Interviewer: The target is a HIT family protein from Salinisphaera sp.: MTPPVRIAPIVLYPEPTPMDINEQLLADCHMLGSLERASVLLHRNASVGWLILVVDTAAIDWHQLDDDEHARVAAQVRALSRFVANEFEADKLNVATLGNQVAQMHIHIIARHRNDPCWPRPVWGNLDQSSDYSATMIATLRDRLVGELGLETAGLA

The starting binder is a nanobody: EVQLVESGGGLVQAGGSLRLSCAASGSIDFIFRMGWYRQAPGKQRVVVASINYFGGIKYSNSVKGRFTISRDNAKNTVYLQMNSLKPEDTAVYYCWLREYGGDDYWGQGTQVTVSS

Here is the predicted structure of the unmutated complex.
Amino acid sequence: MTPPVRIAPIVLYPEPTPMDINEQLLADCHMLGSLERASVLLHRNASVGWLILVVDTAAIDWHQLDDDEHARVAAQVRALSRFVANEFEADKLNVATLGNQVAQMHIHIIARHRNDPCWPRPVWGNLDQSSDYSATMIATLRDRLVGELGLETAGLA
Amino acid sequence: EVQLVESGGGLVQAGGSLRLSCAASGSIDFIFRMGWYRQAPGKQRVVVASINYFGGIKYSNSVKGRFTISRDNAKNTVYLQMNSLKPEDTAVYYCWLREYGGDDYWGQGTQVTVSS
């Protein structure tokens, strides 16, 4: 049976896609804005440059994405990875999904530096709580994402 | 306004070491990059080393392996450990920073003199 085709309204100023983001992700992160059926978050631990792409999907694991979702998410991860590598001048990226505590599909994109607090270990379990980012830094990063990736920020404070 | 105060310059014999430090103060929000430039007499000011907030480091080829840059984000302070100094390292060393999304600021400079 062919599922019905849904066509988004033709508008010049599309509303942000409403998605519920897991409360733990919102507690751990700043909401920066959205991309097509995804949200971009900044992890509060400022000792590493750490973005998170939260995918608006029922899938909880990468292999459960259908072909169109998989292609879109891969392109979004690649674009965000390029941004994070350049913006934070990373020596290496760590790109990973875990999901053992928060099942909602989210992909970590982490700038690693050879002198970051836990090199060469992964950040999980090896990173102490640190200072958060300033409101100005968050606003500037958001503006950079708008300009570089077309991040949507309507309604954010 | 932002002020940068360098210290640690001086006279040292070739092969010796010096440690420069630079503390930033004033209306500073988020310092993305800090670093050191130097200017020898009659030459242009050139980069020596820089370090970003997350620990990303760049060195000029002339100092790799001899100089080590570090920073203390809580104190808005950058350090340059200079080992195996050579007479060609003689210059005024300028502290520099760039705020995220914005402005550059410069220190007044500190003299480093390496005698043969």

Where do they meet?

Designer: All three CDR loops of the binder reach a patch of target helices and loops that includes hydrophobic Phe88 and Met137 and acidic Glu87 and Glu89. Numbering is sequential along each chain, not by an antibody scheme. Every structure and outcome here is computed, with no experimental confirmation.

Interviewer: Would leucine in place of Phe32, with tryptophan in place of Arg33, be a step backward for this binder?

Designer: Yes, predicted binding worsens sharply. In CDR1, Phe32 rests against the target's Phe88, and Arg33 forms a salt bridge with its Glu89. Leucine only grazes the target's Glu87, while tryptophan lies against Glu89 without offering a positive charge. Either loss could be responsible.

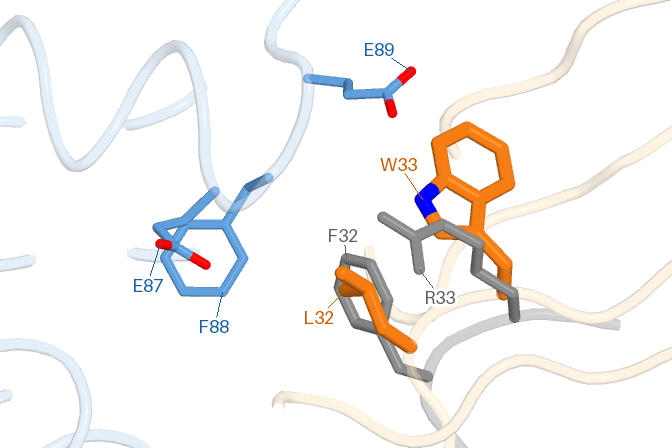
Leucine and tryptophan in place of Phe32 and Arg33, with old side chains gray, new ones orange, and target Glu87, Phe88 and Glu89 blue. These views use one predicted model apiece and draw its polar contacts as dashes; the text follows the consensus of the predictions, so the two can differ.

Interviewer: Would leucine in place of Glu99 compromise the binder's hold?

Designer: Unlikely; the predicted hold stays about the same. Neither side chain at this CDR3 position keeps up contact with the target, and Glu99 stays.

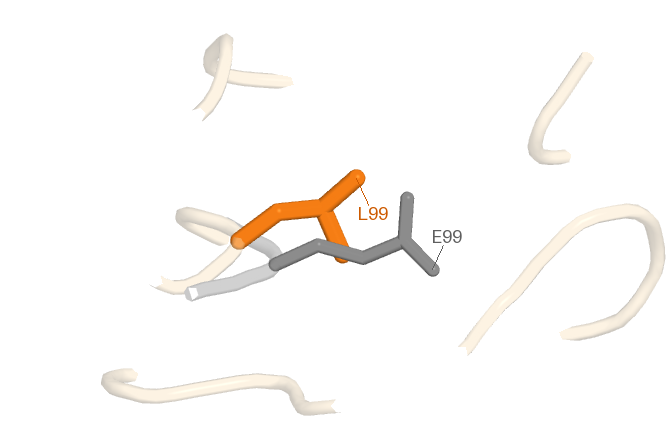
Leucine in place of Glu99, with no target residue near enough to show.

Interviewer: Is methionine in place of Asn52 likely to harm binding?

Designer: No, it is predicted to be neutral, and is not kept. This CDR2 asparagine hydrogen-bonds to the target's Glu89 and Phe88 backbone. Methionine instead leans on Phe88, while the binder's Phe32 and Phe54 lose their respective contacts with target Phe88 and His113. The new packing may offset the losses.

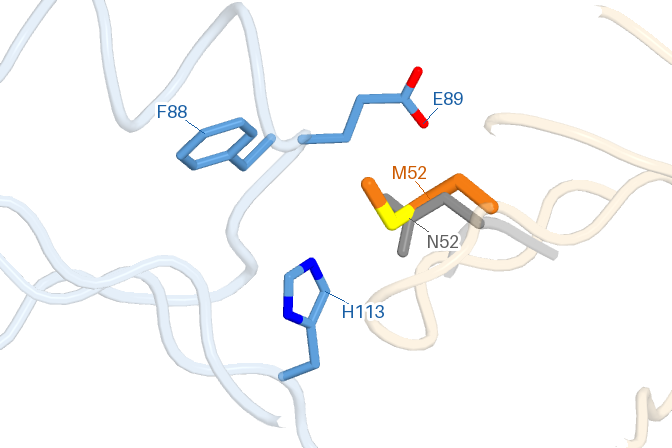
Methionine in place of Asn52, with target Phe88, Glu89 and His113.

Interviewer: True or false: the variant with arginine in place of Ile51 binds less tightly than the best design so far.

Designer: False; modelled binding is roughly equal. Both residues merely brush the target's Asn115, and Ile51 remains.

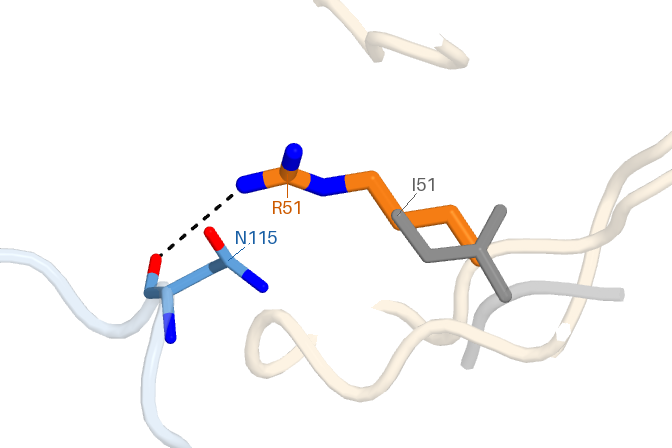
Arginine in place of Ile51, with target Asn115.

Interviewer: Would glutamine in place of Ile57 be a step backward?

Designer: No, the prediction is more like standing still. Glutamine settles against the target's Asn115, which isoleucine hardly reaches, but brings no evident benefit. The starting design is still the best so far.

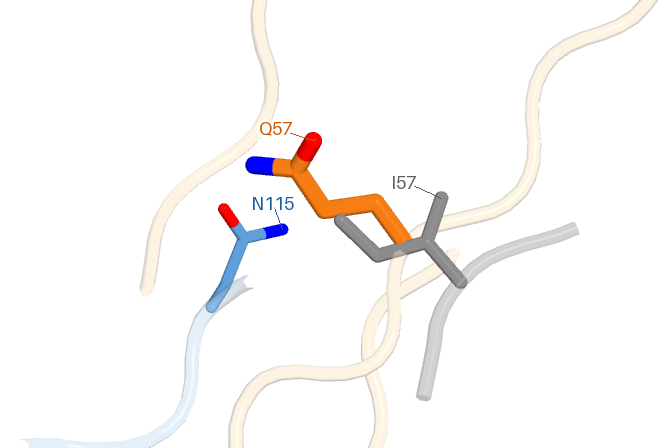
Glutamine in place of Ile57, with target Asn115.

Interviewer: Would arginine in place of Tyr53 loosen the hold?

Designer: Yes, it is expected to. The CDR2 tyrosine sits against the target's Ala46, whereas arginine only skims Ala46 and Ser131. The binder's Phe32 also slips off target Phe88. An aromatic ring seems to suit this spot better than a flexible, charged chain.

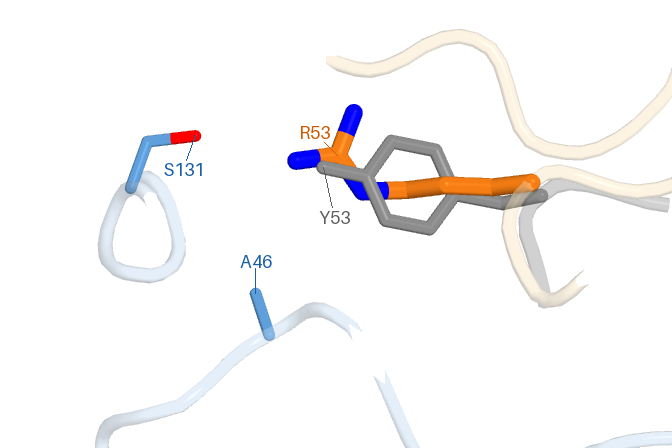
Arginine in place of Tyr53, with target Ala46 and Ser131.

Interviewer: Is methionine in place of Asn52, together with serine in place of Gly56, likely to be harmful?

Designer: No, the pair is predicted to be beneficial, and both mutations carry forward. Met52 again trades hydrogen bonds for packing against target Phe88, which the binder's Phe32 leaves. But where glycine made only glancing contact, Ser56 nestles against target Glu89 and hydrogen-bonds to it. The binder's Tyr53 also gains a hydrogen bond to the target's Ala46 backbone. Since methionine alone is neutral, serine appears to make the difference, perhaps by replacing the lost bond to Glu89. Whether it would help without methionine is unknown.

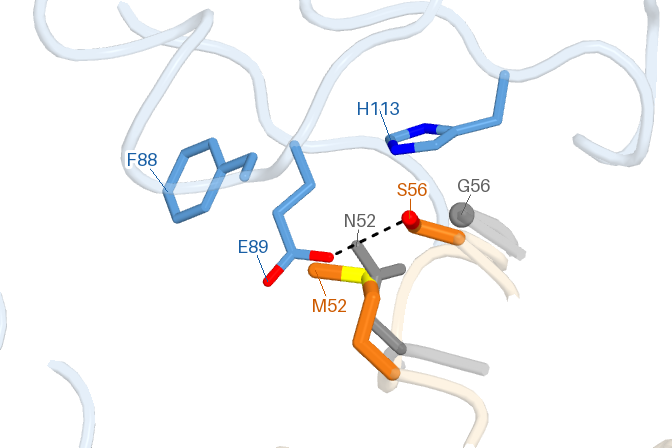
Methionine and serine in place of Asn52 and Gly56, with target Phe88, Glu89 and His113.

Interviewer: True or false: threonine in place of Tyr100 gives weaker binding than the best design so far.

Designer: True, the computed binding is far weaker. This CDR3 tyrosine hydrogen-bonds to the target's Glu87 and lies across Glu87, Met137, Thr140 and Leu141. Threonine is probably too short to span that helical surface, though the variant cannot be placed reliably enough to describe its contacts.

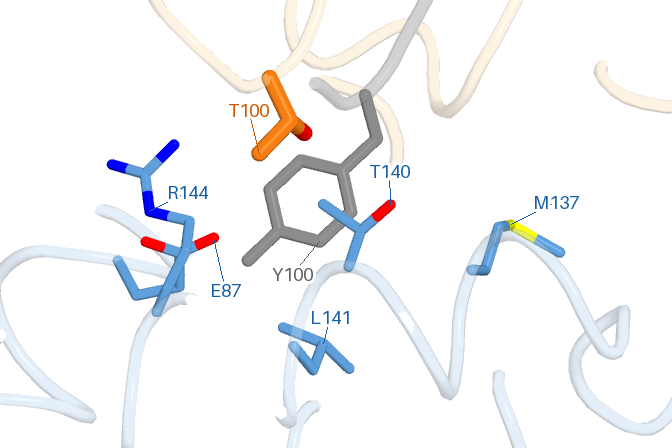
Threonine in place of Tyr100, with target Glu87, Met137, Thr140, Leu141 and Arg144.

Interviewer: Would histidine in place of Ser56 set the binder back?

Designer: Yes, predicted binding worsens, so serine stays. Histidine keeps the hydrogen bond and packing with target Glu89 and even adds contact with His113, so the contacts don't explain the decline.

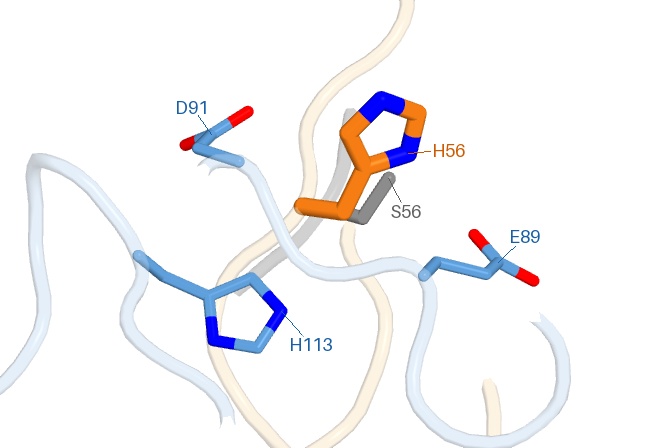
Histidine in place of Ser56, with target Glu89, Asp91 and His113.

Interviewer: Would tryptophan in place of Phe32 compromise the hold?

Designer: Unlikely; the modelled hold tightens, making this the best design so far. With Met52 and Ser56 present, Phe32 only brushes the target's Glu87 and Glu89. Tryptophan regains the contact with target Phe88, plausibly because its larger ring system reaches farther.

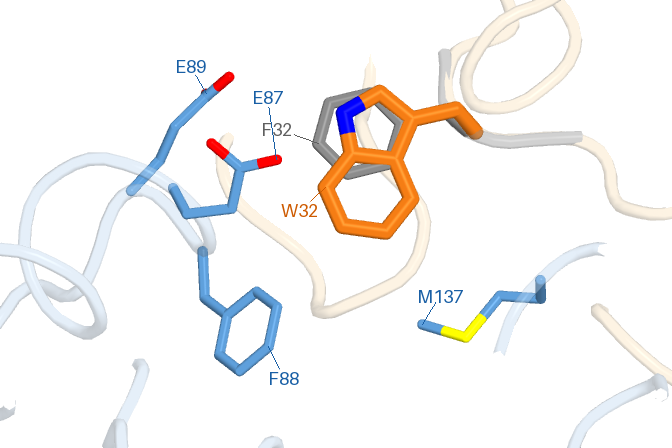
Tryptophan in place of Phe32, with target Glu87, Phe88, Glu89 and Met137.

Interviewer: Is asparagine in place of Tyr100 likely to be harmful?

Designer: Yes, it is predicted to be very harmful. Of tyrosine's target partners, asparagine retains only Met137, and the hydrogen bond to Glu87 disappears. The binder's Trp32 also shifts from target Phe88 to Met137, and its Tyr53 loses the backbone bond to target Ala46. As with threonine, a small polar residue seems unable to stand in for the ring.

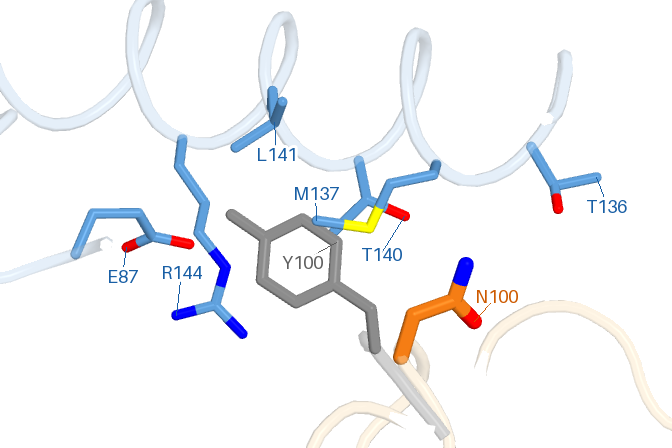
Asparagine in place of Tyr100, with target residues including Glu87, Met137, Thr140 and Leu141.

Interviewer: True or false: with asparagine in place of Phe30, the nanobody binds less tightly.

Designer: False; it is predicted to bind more tightly, and the mutation is kept. In CDR1, Phe30 lies against the target's Tyr133 and Met137, while asparagine sits against its Thr136. The binder's Asp29 now hydrogen-bonds to target Ser134 through backbone and moves its packing there from Thr136. The binder's Tyr53 loses its bond to target Ala46, but Trp32 gains contact with target Met137. Removing a bulky ring may let the neighbors settle better.

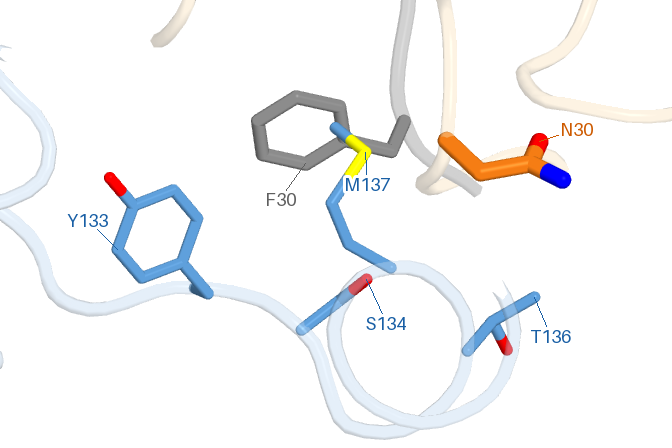
Asparagine in place of Phe30, with target Tyr133, Ser134, Thr136 and Met137.

Interviewer: Would asparagine in place of Tyr53 be a step backward?

Designer: Yes, a large one for predicted binding. Tyr53 now rests on the target's Ala46, Tyr133 and Met137, whereas asparagine scarcely reaches Met137. The binder's Phe54 picks up target Ala46 but loses Gly49 and His113, and its Asp29 no longer lies against target Ser134. Together with the arginine variant, this suggests that the ring matters here.

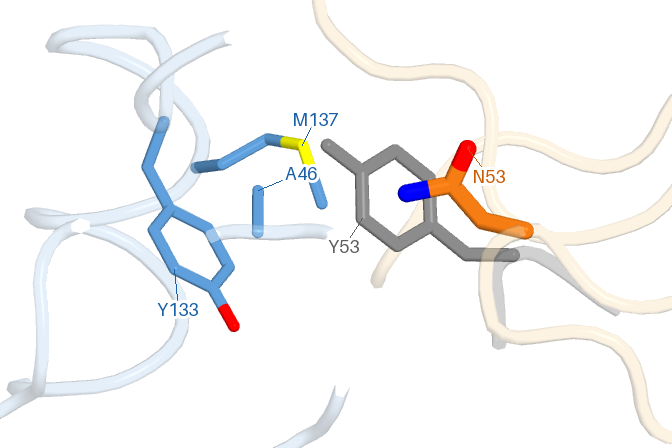
Asparagine in place of Tyr53, with target Ala46, Tyr133 and Met137.

Interviewer: Would phenylalanine in place of Asn30, plus tyrosine in place of Phe54, compromise the hold?

Designer: Yes, severely, according to the prediction. Position 30 swaps target Thr136 for Met137, and the binder's Asp29 returns to its earlier contacts. Phe54 sits among the target's Val48, Gly49, Phe88, His113 and Tyr133. Tyrosine there hydrogen-bonds to Tyr133 and the Ala46 backbone, and its packing shifts from Gly49 and Tyr133 to Ala46 and Ser47. The hydroxyl may fit poorly despite those bonds, but this variant also undoes a helpful mutation, so tyrosine cannot take all the blame.

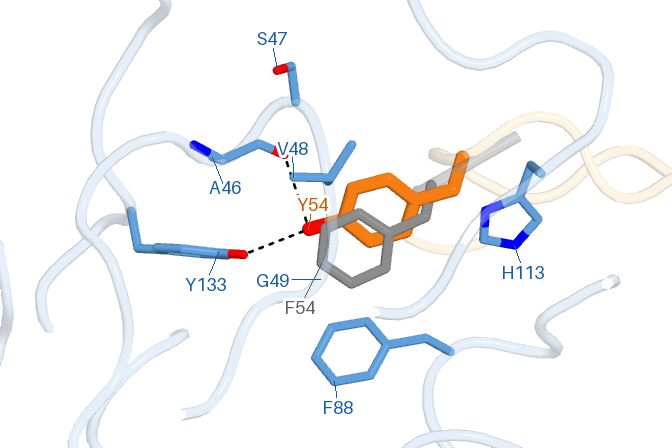
Tyrosine in place of Phe54, with target residues including Ala46, Val48, Phe88, His113 and Tyr133.

Interviewer: Is asparagine in place of Trp32, with tryptophan in place of Tyr100, likely to harm binding?

Designer: Yes, the expected harm is large. Asn32 has no lasting target contact, giving up Phe88 and Met137. Trp100 still covers the target's Glu87, Met137 and Thr140 and adds Phe88, but loses Leu141, Arg144 and the hydrogen bond to Glu87. The two effects cannot be separated.

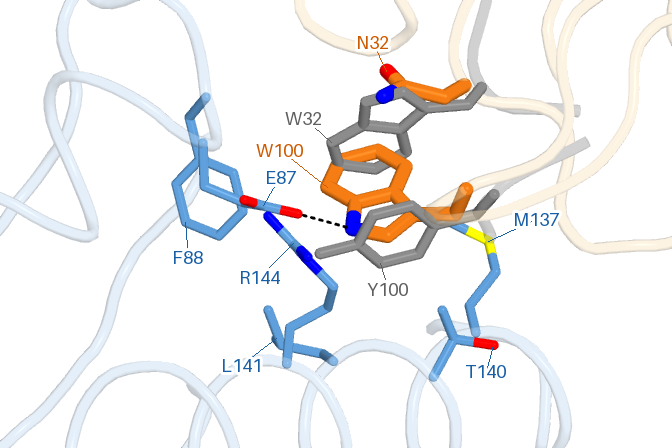
Asparagine and tryptophan in place of Trp32 and Tyr100, with target Glu87, Phe88, Met137, Thr140, Leu141 and Arg144.

Interviewer: Which design is best overall?

Designer: The one carrying Asn30, Trp32, Met52 and Ser56. Its interface is confidently modelled, and its predicted binding is far better than the starting design's. Its sequence is: EVQLVESGGGLVQAGGSLRLSCAASGSIDNIWRMGWYRQAPGKQRVVVASIMYFGSIKYSNSVKGRFTISRDNAKNTVYLQMNSLKPEDTAVYYCWLREYGGDDYWGQGTQVTVSS

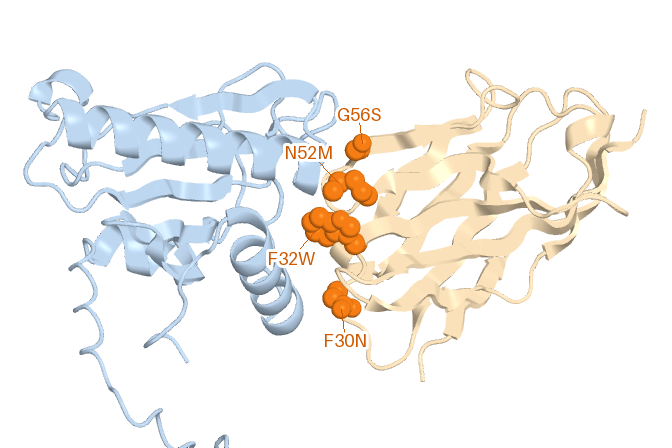
The whole final complex, with the target pale blue, the binder pale orange and the side chains that differ from the start as orange spheres.

Interviewer: What does this target want from a binder?

Designer: The predictions favor aromatic side chains over the surface around the target's Phe88, Tyr133 and Met137. On the binder, Tyr100 and Tyr53 have the clearest support, Trp32 improves on phenylalanine, and Phe54 is well embedded, though never changed alone. They also favor polar partners for the target's acids: Tyr100 for Glu87, and Arg33 and Ser56 for Glu89. Serine's benefit appears alongside Met52, and arginine's role is inferred mainly from its salt bridge. Near target Ser134 and Thr136, the binder's Asp29 supplies hydrogen bonds, and asparagine is preferred to phenylalanine at 30.

The mutations at binder positions 51, 57 and 99 make little difference. The predictions argue against small polar residues at 100, arginine or asparagine at 53, and histidine at 56, and against assuming that an added contact means tighter binding.